User: The target is an IS1595 family transposase from Alphaproteobacteria, possibly a single domain of it.

Target sequence: MSVLSKPYFHDEEAAFAFVEGIIWNGEPSCPHCGVVGRAYALKNVRSKPSKKHPEGVVRHGLKKCGACRGQFTVRKGTIFEESHLEMHKWLQAIYLMCASKKGISALQLQRTLEVQYNTAWFLAHRIREAMRSG

Starting minibinder: DFDYVDNLLKRLKKKDLSDDNKALVSKADMVLYGSDEPKYYGFKKIFLFFQIELFKERGVIPAN

Co-folded model of the target and the binder:
């Protein structure tokens, strides 16, 4: 019955819905033009094939702005930008940083999230940077 | 949303909390008053949401 049993910690669509709910509160804001509430969801979209993913990767949470026609997800303009890590794993990492008195090591993140060490290090670094303020 | 957290943290700082719970309040305070750069805005909202859930779980505030 822990908080970590929540769907948004394990299901990618639920994770995007959770983040969208917190950041946009039902009214997506286009990061390209700033217009609110004119974006619509694009379903069943996959990335182009790559060597690592010849079938492409499902593009969760993709939106298209009705005003400027730009495409985006809730990752744009956030610490999640330019990361290939699943959103549900990002959320687990953030929660673990919240719950830990001294923080969580990259090794602990690696083990918990089942990611490569470099991914865990990047994740820990990015979250710690965001927690400190300029 | 941030106003809610701000008022809550001000009230909690007046309480006689355990050292562990003081650390949670201090961490939430650090994030709330951290950078205002747009790229951190979503992170701050998510972090503080989780902090509220932890406050409820540990009995620092009533569960909803």
């Amino acid at each position: 019955m822990s908080v970590l049993s929540k769907p948004y910690f394990h299901d990618e669509e639920a994770a995007f819905a959770f983040v969208e709910g917190i950041i946009w509160n039902g009214e997506p804001s286009c990061p390209h033009c700033g217009v609110v509430g004119r974006a619509y969801a694009l379903k069943n979209v996959r990335s182009k094939p790559s060597k690592k993913h010849p079938e492409g990767v499902v593009r969760h949470g993709l939106k298209k702005c009705g005003a400027c026609r730009g495409q985006f997800t809730v990752r744009k303009g956030t610490i999640f930008e330019e990361s290939h890590l699943e959103m549900h794993k990002w959320l687990q990492a953030i929660y673990l940083m919240c719950a830990s008195k001294k923080g969580i090591s990259a090794l602990q993140l690696q083990r918990t999230l089942e990611v490569q060490y470099n991914t865990a290090w990047f994740l820990a670094h990015r979250i710690r940077e965001a927690m400190r303020s300029g | 949303d941030f106003d809610y957290v701000d008022n809550l943290l001000k009230r909690l700082k007046k309480k006689d909390l355990s050292d562990d719970n003081k650390a949670l309040v201090s961490k939430a305070d650090m994030v709330l008053y951290g950078s205002d750069e747009p790229k951190y805005y979503g992170f701050k909202k998510i972090f503080l949401f989780f902090q509220i859930e932890l406050f409820k779980e540990r009995g620092v505030i009533p569960a909803n």

Reply: All structures and effects on binding here are predictions, and they may be mistaken.

User: What does E37D/L48F do to the binder in the first round?

Reply: It scores above the starting design and becomes the best design so far. Neither position, 37 in a loop or 48 in helix 3, holds a steady contact with the target before or after, so the contacts leave the gain unexplained.

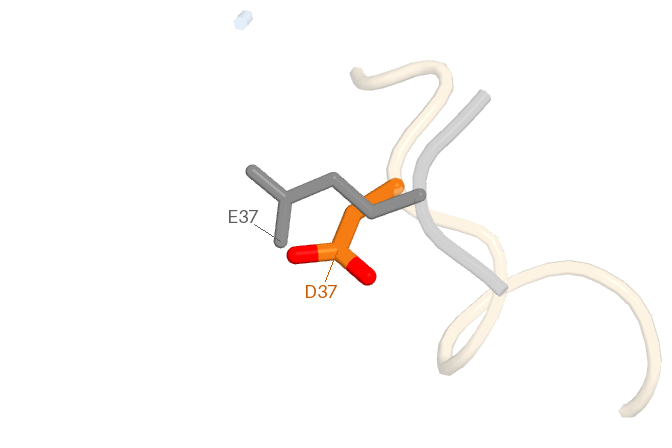
E37D, with no target residue near enough to draw; close-ups show old side chains in gray, new ones in orange and target residues in blue. Throughout, dashed lines are the polar contacts of just the one model drawn; the text goes by what most predictions agree on, which may be fewer bonds.

User: What about adding D6E/G34S?

Reply: The score is essentially unchanged, so the pair is set aside. Binder position 6, in helix 1, stays clear of the target. In the binder's loop, G34 only grazes target residues 132 to 134, whereas serine hydrogen-bonds to the backbone of target A130 and rests against M131. Binder F47 loses its own contact with M131, which may offset that gain.

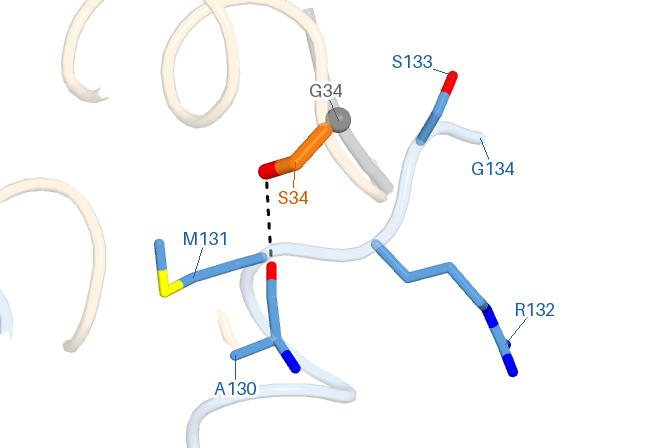
G34S beside target A130, M131, R132, S133 and G134.

User: How does K27E/I46L fare?

Reply: The modelled interface deteriorates. Binder K27, in helix 2, hydrogen-bonds to the backbone of target M97, C98 and S100. Glutamate cannot donate such bonds to carbonyl oxygens and keeps only the contact with target M131. In helix 3, leucine at 46 trades target V19 and I94 for F18. Either mutation could be responsible.

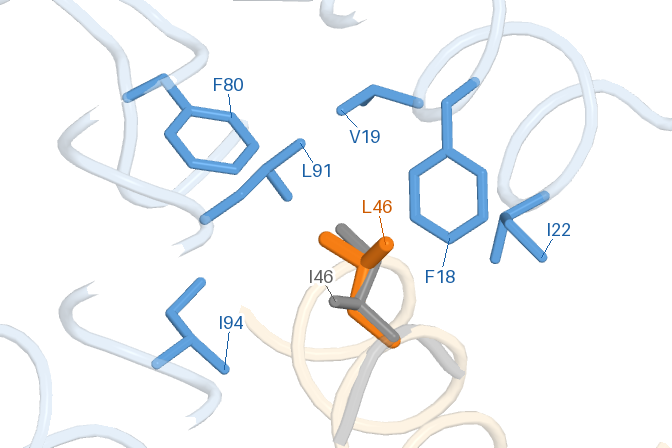
I46L among target F18, V19, I22, F80, L91 and I94.

User: And D20E/Q51Y/E57Y?

Reply: That combination is computed to be unfavorable. Binder D20, in helix 2, forms a salt bridge with target K101, which the longer glutamate fails to keep despite its identical charge. In helix 3, tyrosine at 51 meets target C98 as glutamine does, and tyrosine at 57 settles against target V3. Binder K27, M30 and F43 also lose target M131, so the salt bridge may be only part of the cost.

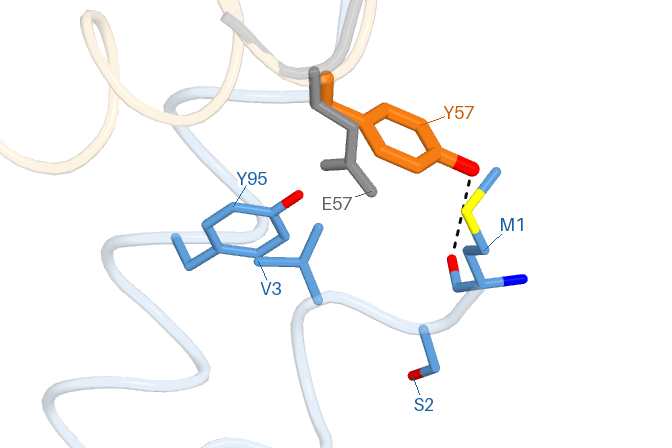
E57Y near target M1, S2, V3 and Y95.

User: What happens with G34Y/S35H/I46R?

Reply: It scores far below the best design so far, and no reliable binding arrangement emerges. Binder I46 normally sits among target V19, I22, F80, L91 and I94, a hydrophobic patch that probably tolerates a charge poorly. The larger loop residues at 34 and 35 might also crowd the end of the target chain, but new contacts cannot be assigned.

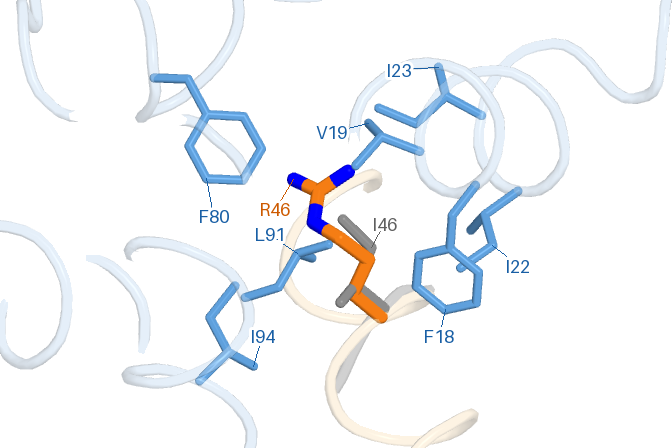
I46R with target F18, V19, I22, I23, F80, L91 and I94.

User: Suppose helix 3 gets F47L/L54F.

Reply: The modelled interface deteriorates sharply. Binder F47 lies against target C98 and M131, while leucine reaches only M131. Binder L54 covers target Y95, C98 and A99, while phenylalanine keeps only A99. Binder K27 also loses its hydrogen bond to target C98. Both mutations are hydrophobic, which suggests that shape matters around that cysteine.

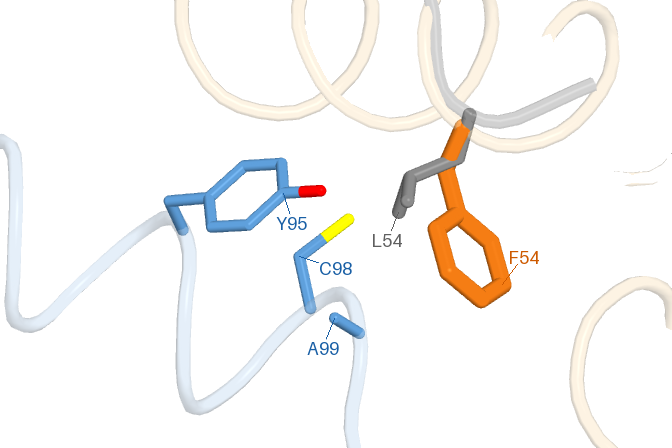
L54F beside target Y95, C98 and A99.

User: What comes of Y40H/F43R/F49L, in the same helix?

Reply: This is computed to be strongly unfavorable, and the binder can no longer be placed with confidence. Before the mutations, binder Y40 contacts target I79 and A130, and F49 lies on target F18 and I22. Binder F43 nestles among target I79, I94, I127, A130 and M131. Putting arginine in that nonpolar pocket is a plausible cause, though it is not tested alone.

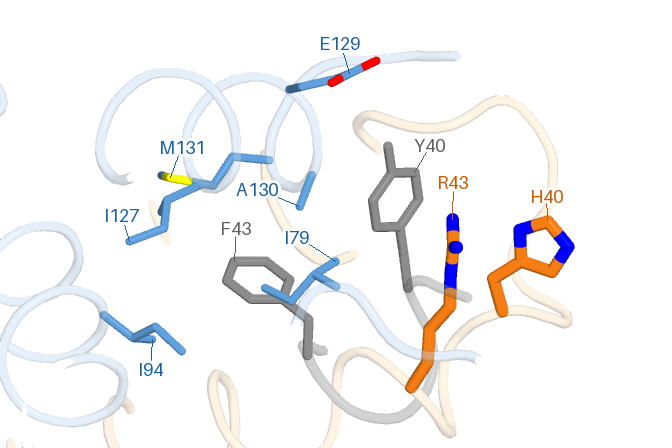
F43R and Y40H, laid onto the earlier design's pose, with target I79, I94, I127, E129, A130 and M131.

User: How about M30R/G34S/Q51A?

Reply: The modelled interface improves, and all three mutations join E37D/L48F in the best design so far. Binder S34 again bonds to the backbone of target A130 and touches M131. Arginine at 30, in helix 2, and alanine at 51 loosen their contacts with target M131 and C98, respectively. Elsewhere, binder L24 gains target C98, and binder R58 hydrogen-bonds to the backbone of target A99. Since G34S brings no net gain alongside D6E, the credit belongs to the combination.

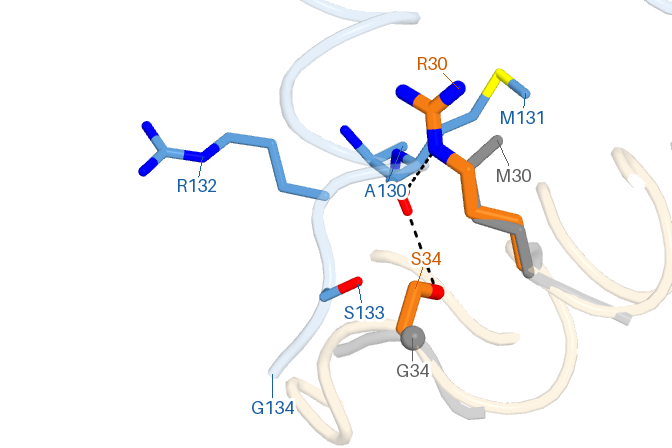
G34S and M30R near target A130, M131, R132, S133 and G134.

User: From there, what does A23R/A51R do?

Reply: It scores far below that design. Binder A23, in helix 2, rests against target K101, and arginine loses the contact, perhaps through charge repulsion. Arginine at 51 gains packing and a backbone hydrogen bond with target C98. However, binder L24 and K27 lose their links to that cysteine, and binder L54 leaves target Y95, so the newcomer may be displacing its neighbors.

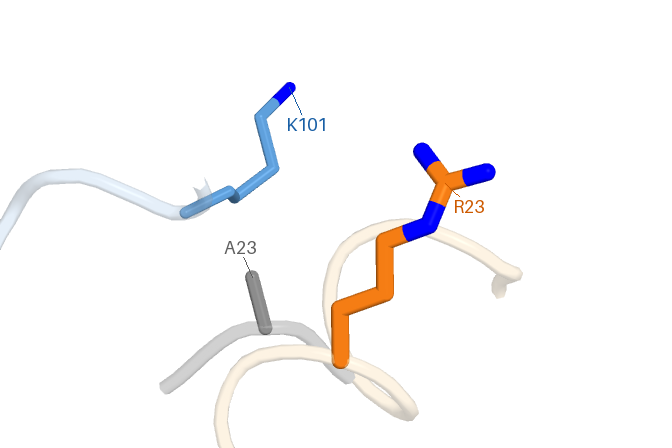
A23R beside target K101.

User: What is the effect of K27L/G42P/F50M?

Reply: It is computed to be unfavorable. Leucine at 27 touches target M97 and M131 but cannot make lysine's hydrogen bonds. Binder F50, in helix 3, spans target Y8, F9, F18, L91, I94, Y95 and C98, and the slimmer methionine gives up Y8, F18 and C98. Proline at 42 gains packing on target I23 and T78, although it may strain the binder's helix.

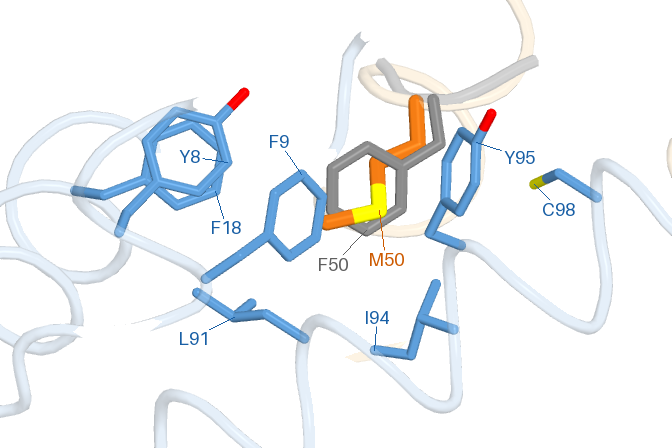
F50M among target Y8, F9, F18, L91, I94, Y95 and C98.

User: And K27E/I46V/R58L?

Reply: The modelled interface deteriorates severely. Glutamate at 27 again loses the bonds to the target backbone, and leucine at 58, in helix 3, cannot replace arginine's bond to target A99. The shorter valine at 46 keeps target I22 and I94 but misses V19, F80 and L91. Polar anchoring and hydrophobic packing shrink together, which probably explains the size of the drop.

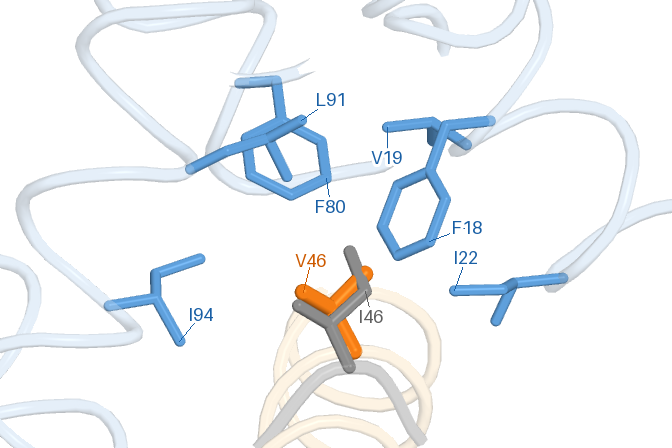
I46V with target F18, V19, I22, F80, L91 and I94.

User: What does Y33T/E57Y change?

Reply: It scores about level with the best design so far and is not carried forward. Binder position 33, in helix 2, just brushes target G134 with either side chain. Binder E57 skims target V3 and Y95, and tyrosine finds no lasting contact this time. Both positions appear peripheral.

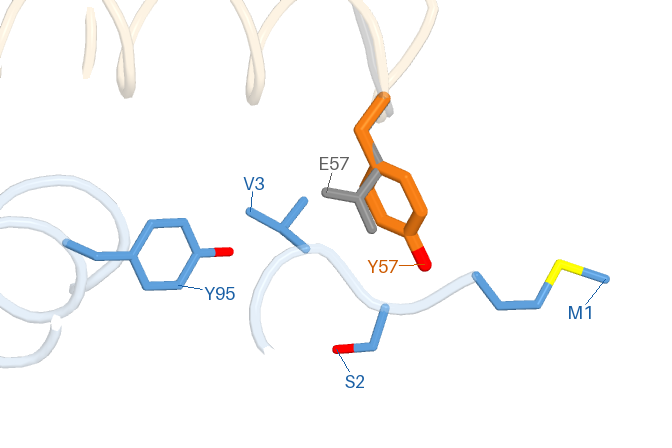
E57Y with target M1, S2, V3 and Y95.

User: How does R30K/Y33K compare?

Reply: The mutations are computed to be roughly neutral, and the best design so far stays as it is. Lysine at 30 preserves arginine's charge and its glancing contact with target M131. Lysine at 33 only grazes target S133 and G134, so there seems to be little to gain or lose.

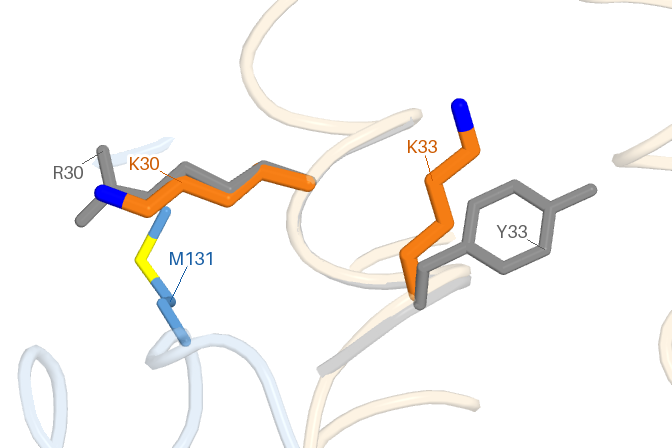
Y33K and R30K near target M131.

User: What about K27Y/S35D/F50I?

Reply: This variant scores below the best design so far. Tyrosine at 27 bonds to the backbone of target S100 and G103, but loses the bonds to M97 and C98. Aspartate at 35 keeps the binder loop's backbone bond to target R132 and adds contacts with S133 and G134. Isoleucine at 50 misses target Y8, F18 and L91, while binder I46 loses target L91 and I94. The added polar contacts apparently do not compensate for these losses.

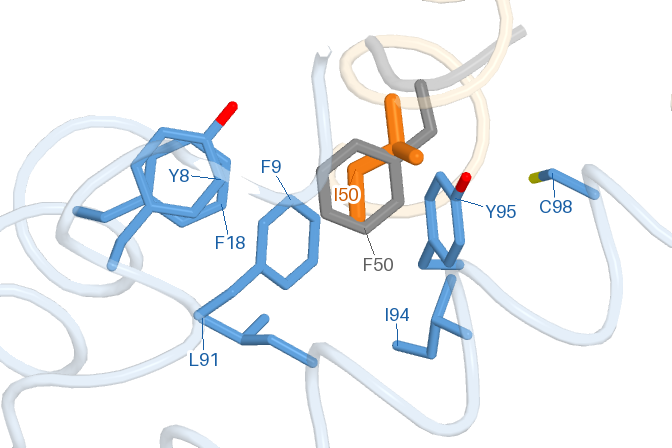
F50I among target Y8, F9, F18, L91, I94, Y95 and C98.

User: How does the round with S34Q/F43M/F50L turn out?

Reply: The modelled interface deteriorates. Glutamine at 34 bonds to the backbone of both target A130 and M131. Methionine at 43, though, loses target M131, and leucine at 50 retains only target F9, I94 and Y95. Binder R58 also lets go of target A99. The aliphatic replacements probably fill these pockets less well than the rings do.

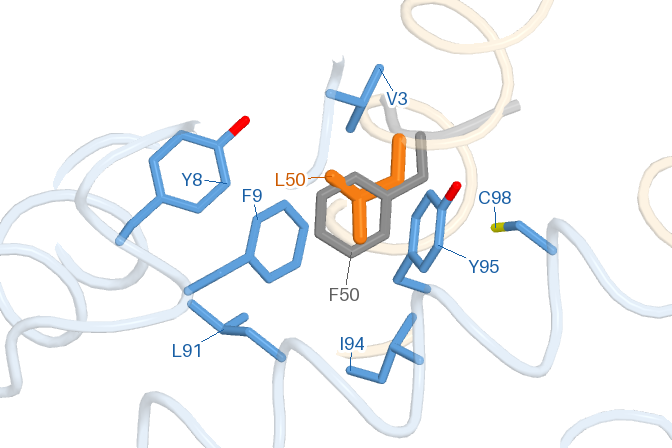
F50L with target V3, Y8, F9, L91, I94, Y95 and C98.

User: What happens with Y33N/I46R/A51S?

Reply: The set is computed to be highly unfavorable. Binder positions 33 and 51 remain in marginal contact with the target. Arginine at 46 lies against target V19, F80, L91 and I94 but loses I22, and binder F43 loses target I79. Burying a charge without a partner is the likeliest cause, consistent with the earlier variant containing I46R.

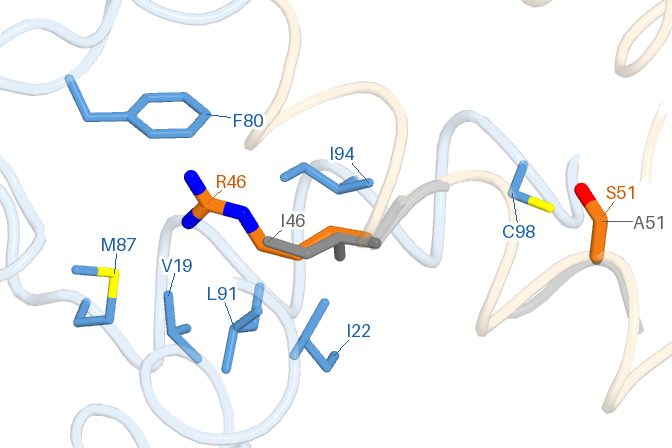
I46R and A51S with target V19, I22, F80, M87, L91, I94 and C98.

User: And K27M/F43L?

Reply: The pair scores below the best design so far. Methionine at 27 touches target M97 and M131 but lacks lysine's hydrogen-bonding amine. Leucine at 43 keeps target I79 and A130 while losing I94, I127 and M131. Binder K39 gains a salt bridge to target E82, and binder Y40 a hydrogen bond to target E129, seemingly too little to make up the difference.

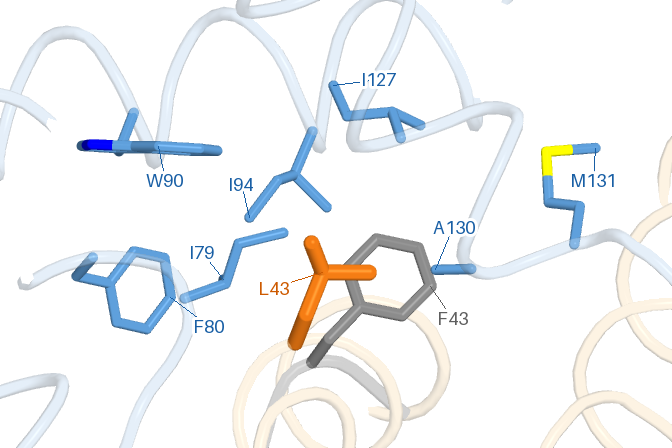
F43L among target I79, F80, W90, I94, I127, A130 and M131.

User: What does R30G/F43V/L54D do?

Reply: The modelled interface deteriorates markedly. Valine at 43 contacts target I79, F80 and I94 but no longer reaches I127, A130 or M131. Aspartate at 54 largely withdraws from the target's Y95, C98 and A99 surface, which offers no complementary charge. Glycine at 30 gains a backbone bond to target S133, but may destabilize the binder's helix 2.

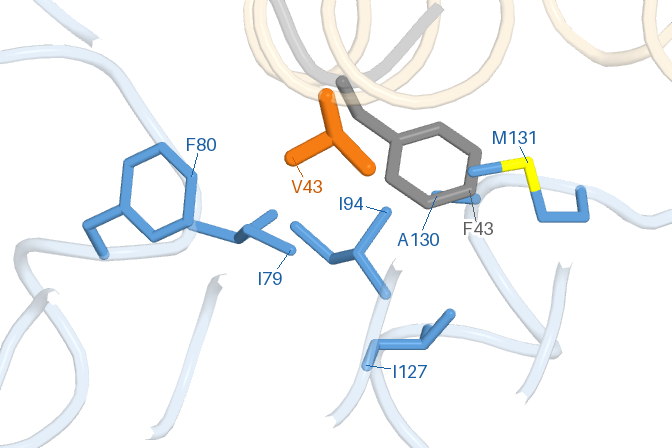
F43V with target I79, F80, I94, I127, A130 and M131.

User: Which design comes out best overall?

Reply: The one carrying M30R/G34S/E37D/L48F/Q51A, which scores far above the starting design and has a confidently predicted interface.

Final sequence: DFDYVDNLLKRLKKKDLSDDNKALVSKADRVLYSSDDPKYYGFKKIFFFFAIELFKERGVIPAN

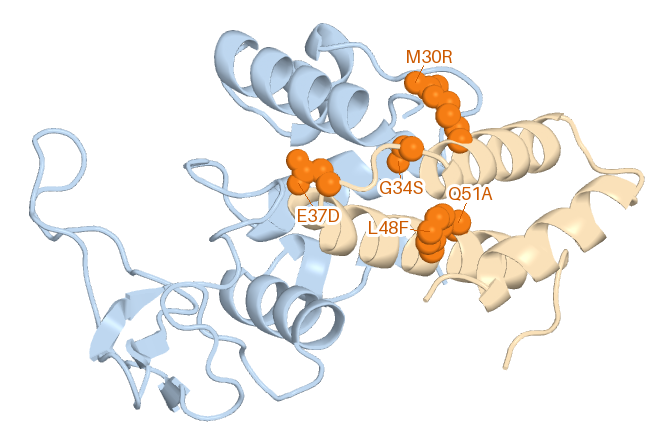
The whole final complex, with the target in pale blue, the binder in pale orange and side chains that differ from the start as orange spheres.

User: So what does this target want from a binder?

Reply: The predictions favor a closely fitted hydrophobic face on binder helix 3, although mutations always come in groups, so individual preferences are inferred. Phenylalanine suits position 43, against target I79, I94, I127, A130 and M131, and position 50, in the aromatic-rich patch around target Y8, F9, F18 and Y95. Isoleucine suits 46, between target V19, I22, F80, L91 and I94. Binder F47, F49 and L54 extend that face.

Around it, the predictions favor polar anchors: binder K27 and R58 bonding to the target backbone from M97 to S100, and binder D20 pairing with target K101. A small residue at 23 appears to fit, as does serine at 34 together with R30 and A51. Binder positions 33 and 57 look tolerant of change.

The predictions argue against charges at 43, 46 or 54, smaller side chains at 43 or 50, arginine at 23 and 51 together, and replacing K27. New hydrogen bonds at the rim do not rescue the variants that lose packing in the core.